Scientist: The surface this binder covers is mostly greasy strand, with acidic residues along it and the end of a helix beside it. It belongs to a transposase N-terminal domain-containing protein (IS111A/IS1328/IS1533 type) from a termite gut metagenome, and the binder is a nanobody. Both are numbered sequentially along the chains given here.
Target sequence: MKKIIMGMDVSKQSVDVCVIFGDDILLEKQISNTISCIESFLQSFLKKHSFSVSDVLVCAEYTGKYTYPLCPSCRKVGVDLWLEPLRY
Starting binder sequence: QVQLQESGGGLVQPGGSLRLSCAASGSSFSRSIVGWYRQAPGKQREPVAISSSGGTTWYAEPVKGRFTISRDNAQNKVYLQMNSLKPEDTAVYYCWLNNYRLGIESWGQGTQVTVSS

Predicted starting complex, target first:
């Protein structure tokens, strides 16, 4: 079971990140919705806390093109990504 | 502000055990993430074990099966039971508390654990 859950609320220009450990919020941050910014956030978080990529799951709703930067960012860093199907 | 005070460090032979304790001040302990980090000479401080307010635990891979974190919310204490100690566990161990909603992050001053024959 993944212990670190990163909820990402993706918009056209930005991503609102909420990092959760168990049921506690560890941090919240808004970053740009680009491959480089998402990759930098993930790498900085892992380096700061020394967690392994296997401890982390990134979760977001699939919203088509606005979610395009998430997949390559997560793949390059090596963290698992869950894209929840869009309702409606 | 939350103040943290560690105790229980010391010198122990390989294969031995130690129990670290950390006492926290204030009323926010029970709703906070708490845990233990360590820093060996020449290395970056790294997390060892953490407990969420609801009791979810995480352990670093080198200590799984040997270390156990526990918390006592009534007494505002967190513990680290360290069994089967190895020379590579030698480090300064720091108590850590984080409560994002209250904007609190606190560190203890550290307690030295030395595993050597």
């Amino acid at each position: 079971m993944k212990k670190i859950i990163m909820g990402m609320d993706v918009s056209k220009q930005s991503v609102d990140v909420c990092v959760i450990f168990g049921d506690d919020i560890l941090l919240e941050k808004q970053i740009s919705n680009t491959i480089s910014c998402i990759e930098s956030f993930l790498q900085s978080f892992l380096k700061k806390h020394s967690f392994s990529v296997s401890d982390v799951l990134v979760c977001a709703e699939y919203t088509g093109k606005y979610t395009y930067p998430l997949c390559p960012s997560c793949r390059k860093v090596g963290v698992d990504l869950w894209l929840e199907p869009l309702r409606y | 502000q939350v103040q943290l005070q560690e105790s229980g460090g010391g010198l122990v032979q390989p294969g031995g055990s130690l129990r670290l304790s950390c006492a926290a001040s204030g009323s926010s302990f029970s709703r906070s993430i708490v845990g233990w980090y360590r820093q060996a000479p020449g290395k970056q401080r790294e997390p060892v074990a953490i407990s969420s307010s609801g009791g979810t635990t995480w352990y670093a891979e080198p200590v799984k099966g040997r270390f156990t974190i526990s918390r006592d919310n009534a007494q505002n204490k967190v513990y680290l039971q360290m069994n089967s100690l190895k020379p590579e566990d030698t480090a300064v161990y720091y108590c850590w508390l984080n409560n994002y909603r209250l904007g609190i992050e606190s560190w203890g001053q550290g307690t030295q654990v030395t595993v050597s024959s």
Which residues meet there?

Colleague: On the target, Phe21 and the strand from Asp24 to Glu28 form the centre, with Lys3 on one side and His49, Ser50 and Phe51 on another. On the binder, Ile33, Ile50, Ser52 and Trp58 all pack on the target's Phe21. Ser53 hydrogen-bonds to Asp24, and Tyr100 lies along Ile25 to Glu28. All of this is computed: no laboratory affinity measurement supports the structures or the verdicts on binding.

Scientist: Round one pairs p.Gly54Thr with p.Leu102Ala. What is your best estimate: does binding strengthen, weaken or hold?

Colleague: It holds, by this estimate, so neither swap is carried forward. Gly54 only grazes the target's Asp23, and Thr54 does the same. Residue 102 has no steady contact before or after. With so little touching the target, there is probably little to gain or lose.

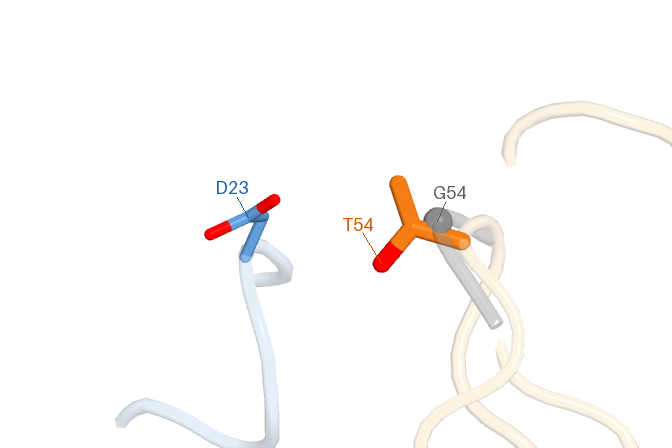
p.Gly54Thr beside the target's Asp23, with the old side chain in gray, the new one in orange and the target in blue. Dashes in these pictures mark polar contacts in a single prediction; the text follows the consensus of the predictions, so the two can differ.

Scientist: Next come p.Ile50Trp, p.Ser52Gly and p.Tyr100His together. Do they strengthen binding to the target?

Colleague: Yes, binding is predicted to strengthen, and all three enter the working design. Ile50 packs on the target's Phe21 and Phe51; Trp50 covers those plus Leu26 and His49. Gly52 gives up Ser52's packing on Phe21. His100 keeps Ile25, Leu26, Leu27 and the hydrogen bond to Glu28. The broad aromatic face of Trp50 may help most, but the round doesn't separate the three.

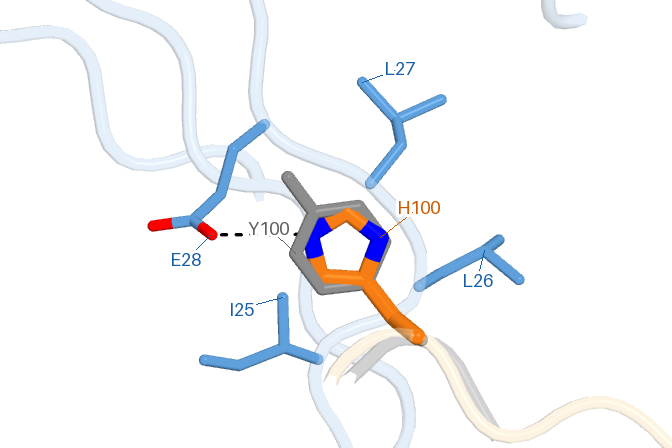
p.Tyr100His beside the target's Ile25, Leu26, Leu27 and Glu28.

Scientist: Now p.Thr57Ala, with p.His100Tyr restoring the original tyrosine. Is that an upgrade?

Colleague: No, more of a sidegrade in the predictions, and the working design stays as it is. Residue 57 hydrogen-bonds to the target's Lys3 through its backbone, and Ala57 keeps that bond. Tyr100 regains packing on Glu28 and still hydrogen-bonds to it. Either ring seems to suit this strand.

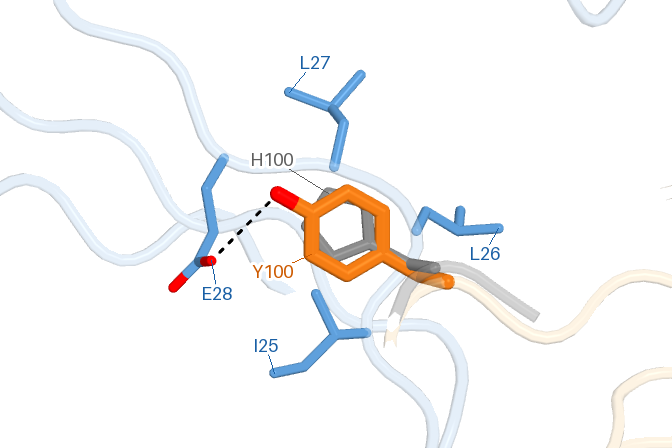
p.His100Tyr beside the target's Ile25, Leu26, Leu27 and Glu28.

Scientist: Suppose p.Gly54Thr returns, this time with p.Trp58Leu. Would this become a poorer binder?

Colleague: No, a better one, as modelled, and both swaps are carried forward. Thr54 now packs on the target's Asp23 and hydrogen-bonds to it. Leu58 loses Trp58's hydrogen bond to Asp55 but packs on Lys3, Ile4, Phe21, Phe51 and Asp55. Nearby, Ile33 gains Leu26, and Tyr37 gains a hydrogen bond to His49. A polar side chain facing Asp23 makes sense, though the credit can't be divided.

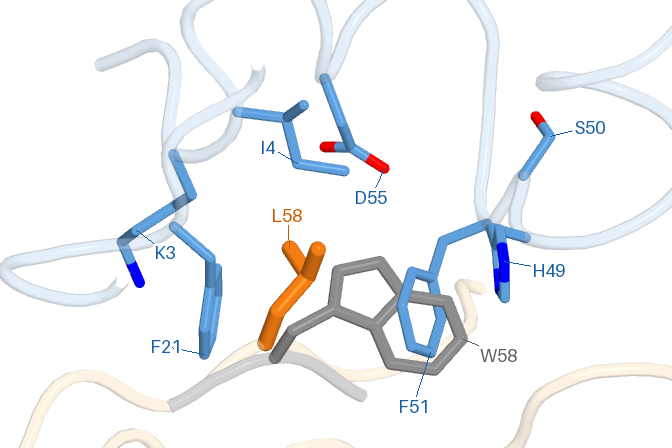
p.Trp58Leu among the target's Lys3, Ile4, Phe21, His49, Ser50, Phe51 and Asp55.

Scientist: With p.Ser53Tyr, p.Thr57Ser and p.Tyr59Phe, does your best estimate have binding strengthen, weaken or hold?

Colleague: It weakens, by this estimate, so all three are dropped. Ser53 hydrogen-bonds to the target's Asp24 through both backbone and side chain. Tyr53 keeps the backbone bond, packs on Asp24 and reaches the backbone of Ile25. Ser57 loses the backbone bond to Lys3, while residue 59 is marginal either way. Thr54 also shifts its bond from Asp23 to Asp24. The new contacts apparently don't repay the disruption.

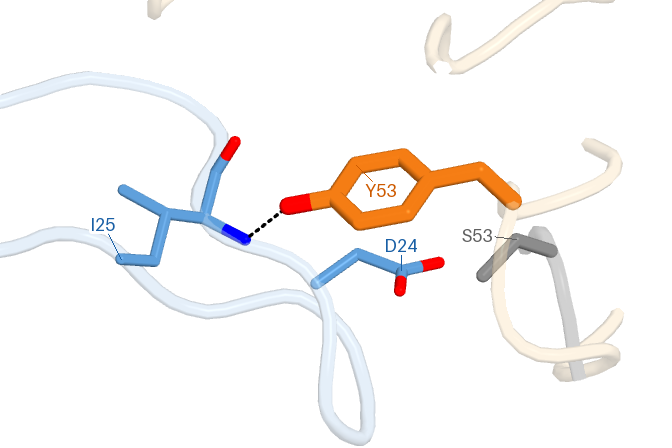
p.Ser53Tyr beside the target's Asp24 and Ile25.

Scientist: Do p.Ser51Asp and p.Tyr59Phe strengthen the binding?

Colleague: No, it is predicted to stay about the same, and the working design is unchanged. Residue 51 brushes the target's Phe21 and residue 59 brushes Phe51, before and after. These look like edge positions, where even a new charge matters little. Since Phe59 is tolerated here, Tyr53 or Ser57 becomes the likelier source of the previous loss.

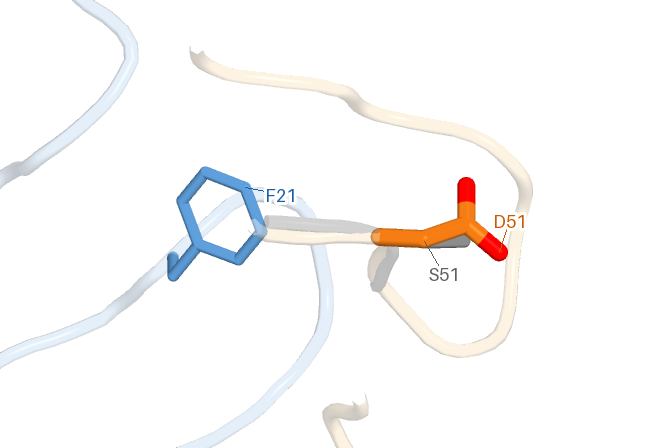
p.Ser51Asp near the target's Phe21.

Scientist: Then p.Arg31Glu, p.Leu58Gln and p.Asn98Tyr. Is the set an upgrade?

Colleague: No, a sidegrade by prediction, and none is kept. Gln58 trades some of Leu58's greasy contact for hydrogen bonds to the target's Lys3, Asp55 and the backbone of Ser50. Tyr98 packs on Leu26 and bonds to its backbone, where Asn98 made only slight contact. Residue 31 stays marginal near Asp24. Meanwhile Ile33 loses Leu26 and Tyr37 loses His49, so gains and losses may cancel.

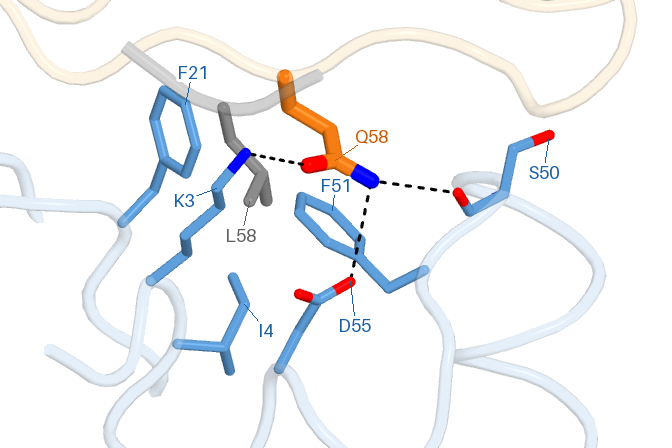
p.Leu58Gln among the target's Lys3, Ile4, Phe21, Ser50, Phe51 and Asp55.

Scientist: Suppose p.Gly52Tyr and p.His100Ile were present. A poorer binder?

Colleague: Yes, a far poorer one, according to the predictions, and the working design stands. The model can't place this variant reliably, so there are no new contacts to read. In the working design, Gly52 sits close to the target's Phe21 and Asp24, and His100 hydrogen-bonds to Glu28. Isoleucine's side chain can't make that bond, which may be part of the cost; the share due to Tyr52 is unknown.

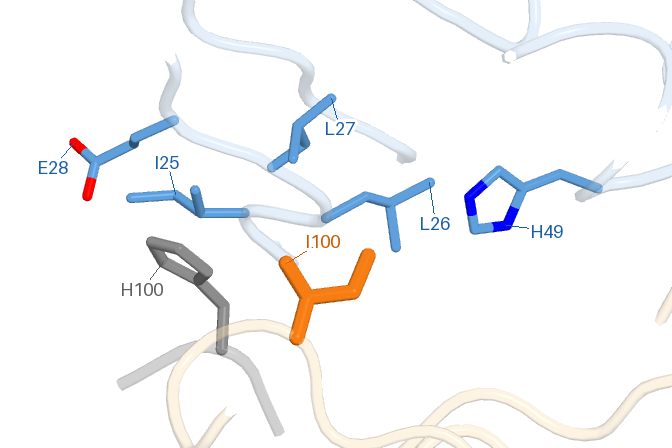
p.His100Ile near the target's Ile25, Leu26, Leu27, Glu28 and His49.

Scientist: What about p.Trp50Phe, p.Thr57Val and p.His100Trp: stronger, weaker or unchanged, at your best estimate?

Colleague: Weaker, by this estimate, so Trp50, Thr57 and His100 stay. Phe50 still packs on the target's Phe21, His49 and Phe51 but loses Ile4 and Leu26. Val57 keeps the backbone bond to Lys3, and Trp100 keeps every contact His100 had. The smaller ring at 50 is the plainest suspect, though not an isolated one.

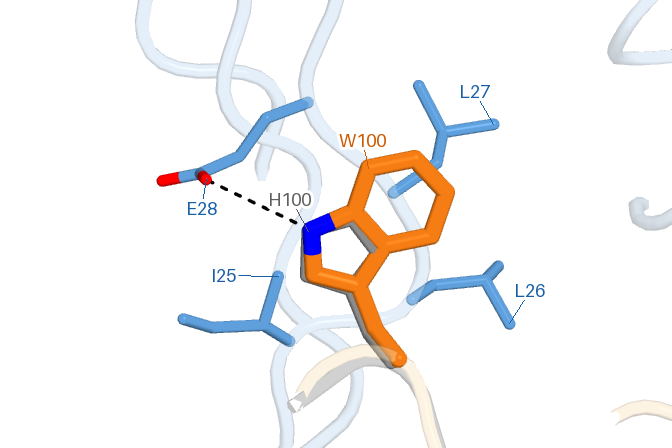
p.His100Trp beside the target's Ile25, Leu26, Leu27 and Glu28.

Scientist: Do p.Ile33Val, p.Trp96Phe and p.His100Tyr strengthen binding?

Colleague: No, binding is expected to get weaker, and all three are set aside. Val33 keeps the target's Phe21 and Asp24 but loses Leu26. Phe96 loses Trp96's packing on Leu26 too. Tyr100 still packs along the strand, this time without the hydrogen bond to Glu28. Two trimmed side chains probably leave Leu26 less well covered.

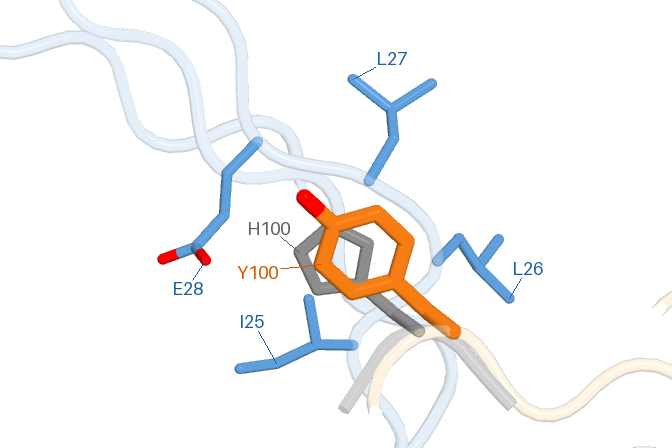
p.His100Tyr beside the target's Ile25, Leu26, Leu27 and Glu28.

Scientist: Is p.Gly52Leu with p.Leu58Glu an upgrade?

Colleague: No, a severe downgrade in the predictions, and the working design remains. Leu52 does pack on the target's Phe21. Glu58, however, keeps only Phe21 and loses Lys3, Ile4, Phe51 and Asp55. Ile33 and Pro47 lose contacts as well. A negative charge near Asp55 is likely unwelcome, but Leu52 may share the blame.

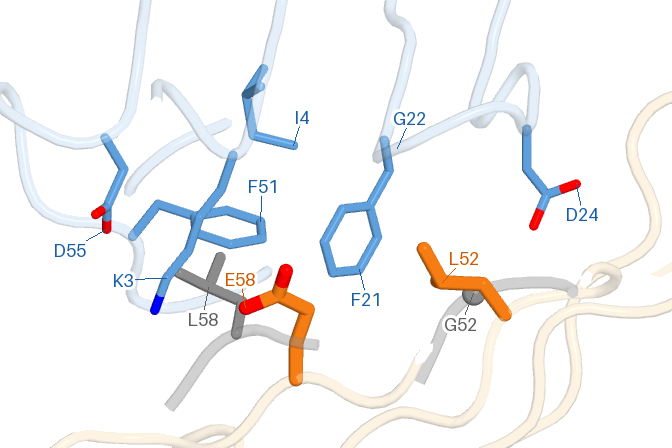
p.Leu58Glu and p.Gly52Leu among the target's Lys3, Ile4, Phe21, Gly22, Asp24, Phe51 and Asp55.

Scientist: Suppose the binder carried p.Gly52Arg and p.Thr57Ser. Would it be poorer?

Colleague: Yes, much poorer, as computed, so neither is adopted. Again the model settles on no trustworthy placement, and the contacts can't explain the fall. Before the swaps, Gly52 lies near the target's Phe21 and Asp24, and Thr57 holds Lys3 through its backbone. A long side chain at 52 may simply be too large, since its positive charge near Asp24 brings no rescue.

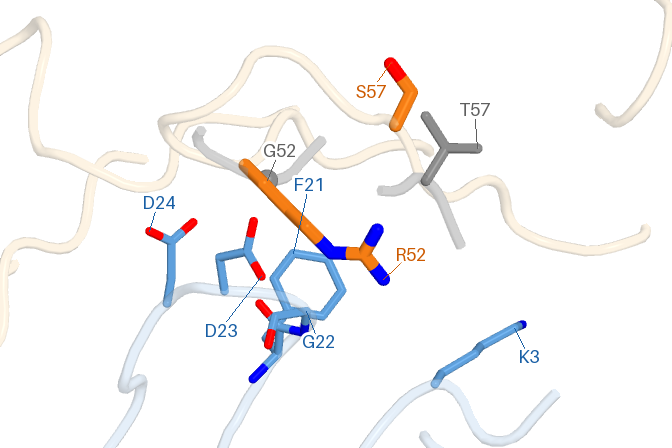
p.Gly52Arg and p.Thr57Ser near the target's Lys3, Phe21, Gly22, Asp23 and Asp24.

Scientist: Next, p.Arg31His, p.Thr54Lys and p.Thr57Asp. Your best estimate?

Colleague: Binding is preserved, by this estimate, and the working design doesn't change. Lys54 loses Thr54's hydrogen bond to the target's Asp23 but still packs on it, and opposite charges may compensate. Asp57 keeps the backbone bond to Lys3. Residue 31 remains marginal near Asp24.

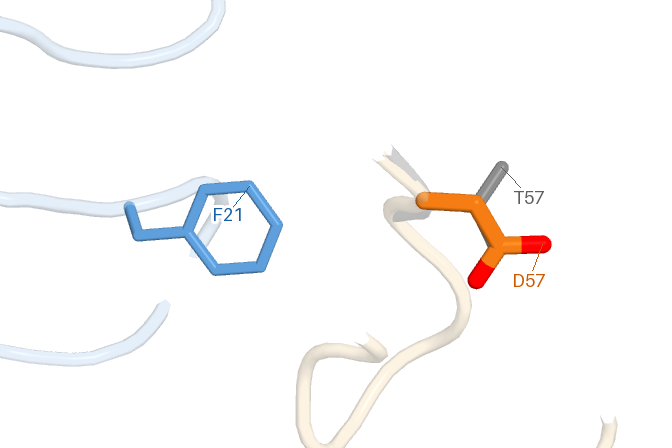
p.Thr57Asp near the target's Phe21.

Scientist: Do p.Gly52Leu, p.Ser53Asp and p.Asn98Leu strengthen binding to the target?

Colleague: No, it is predicted to become far weaker, and all three are rejected. There is no dependable placement here either. Ser53 normally hydrogen-bonds to the target's Asp24, so Asp53 would set two negative charges near each other, a plausible problem. Leu52 and Leu98 could also contribute.

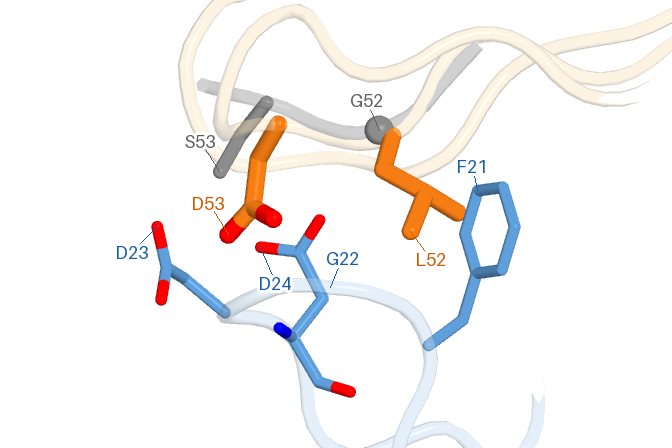
p.Ser53Asp and p.Gly52Leu, laid onto the earlier design's pose, near the target's Phe21, Gly22, Asp23 and Asp24.

Scientist: Is p.Asn98Gly with p.Glu105Asp an upgrade?

Colleague: No, a downgrade by prediction, so Asn98 and Glu105 stay. Asp105 preserves the salt bridge to the target's Lys48. Gly98 loses the light touch on Ile25 and Leu26, and Trp96 comes off Leu26. With the charge pair intact, the missing side chain at 98 is the likelier weakness.

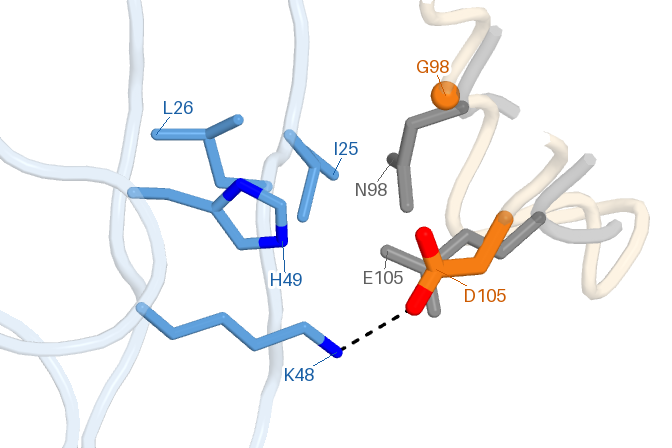
p.Glu105Asp and p.Asn98Gly near the target's Ile25, Leu26, Lys48 and His49.

Scientist: Suppose p.Leu58Ile, p.His100Tyr and p.Glu105Met were present. A poorer binder?

Colleague: No, about as good as before, in the predictions, and nothing is carried forward. Ile58 loses only the target's Ile4, and Tyr100 keeps all of His100's contacts. Met105 gives up the salt bridge to Lys48, and Ile33 and Trp96 both lose Leu26. The contacts alone would suggest a loss, so they don't explain this result.

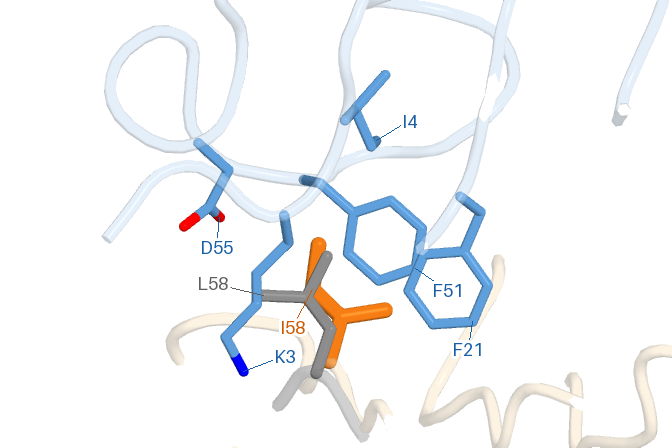
p.Leu58Ile among the target's Lys3, Ile4, Phe21, Phe51 and Asp55.

Scientist: And p.Leu58His with p.Glu105Asn: stronger, weaker or unchanged?

Colleague: Stronger, by this estimate, and both swaps join the working design. His58 packs on the target's Phe21 and Phe51, and its side chain hydrogen-bonds to the backbone of His49. It gives up Lys3, Ile4 and Asp55, while Asn105 gives up the salt bridge to Lys48. Histidine's mix of aromatic and polar character may suit this spot, but the contact list is shorter overall and doesn't fully account for the gain.

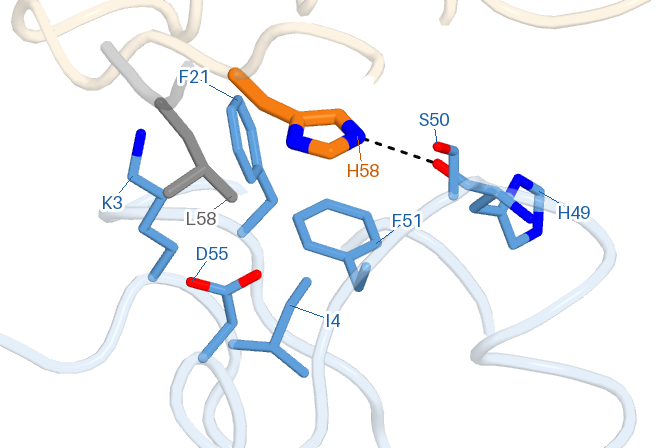
p.Leu58His among the target's Lys3, Ile4, Phe21, His49, Ser50, Phe51 and Asp55.

Scientist: That completes the rounds. Where does the working design end up?

Colleague: The last design is the best overall, and is predicted to bind far better than the start. It carries Trp50, Gly52, Thr54, His58, His100 and Asn105.
Final binder sequence: QVQLQESGGGLVQPGGSLRLSCAASGSSFSRSIVGWYRQAPGKQREPVAWSGSTGTTHYAEPVKGRFTISRDNAQNKVYLQMNSLKPEDTAVYYCWLNNHRLGINSWGQGTQVTVSS

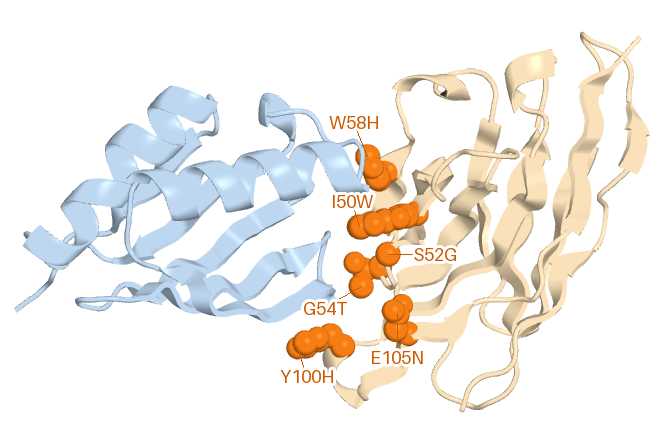
The whole final complex, with the target in pale blue, the binder in pale orange and the side chains that differ from the start as orange spheres.

Scientist: So what does this target want from a binder?

Colleague: The predictions favor a broad greasy centre with polar contacts around it. Trp50 spans the target's Phe21, Leu26, His49 and Phe51, while Ile33 and Trp96 help cover Leu26; the rounds that trimmed these side chains lost ground. Position 100 wants a ring that packs on Ile25 to Leu27 and can reach Glu28. Histidine and tyrosine both serve.

Scientist: And the polar positions?

Colleague: Keep Ser53 on Asp24, and put a side chain at 54 that suits Asp23, such as threonine or perhaps lysine. Position 58 accepts leucine, isoleucine or glutamine, with histidine favored; glutamate there fell in a losing pair. Residue 57 works through its backbone, so several side chains keep its bond to Lys3. The Lys48 salt bridge from 105 looks dispensable.

Scientist: What should be avoided?

Colleague: Above all, bulk at 52: tyrosine, arginine and leucine each appeared in rounds that fell badly, though always with companions. Be wary, too, of negative charge at 53 or 58, close to the target's own acids. Those companions mean each warning is a strong hint from the predictions, not a proven rule.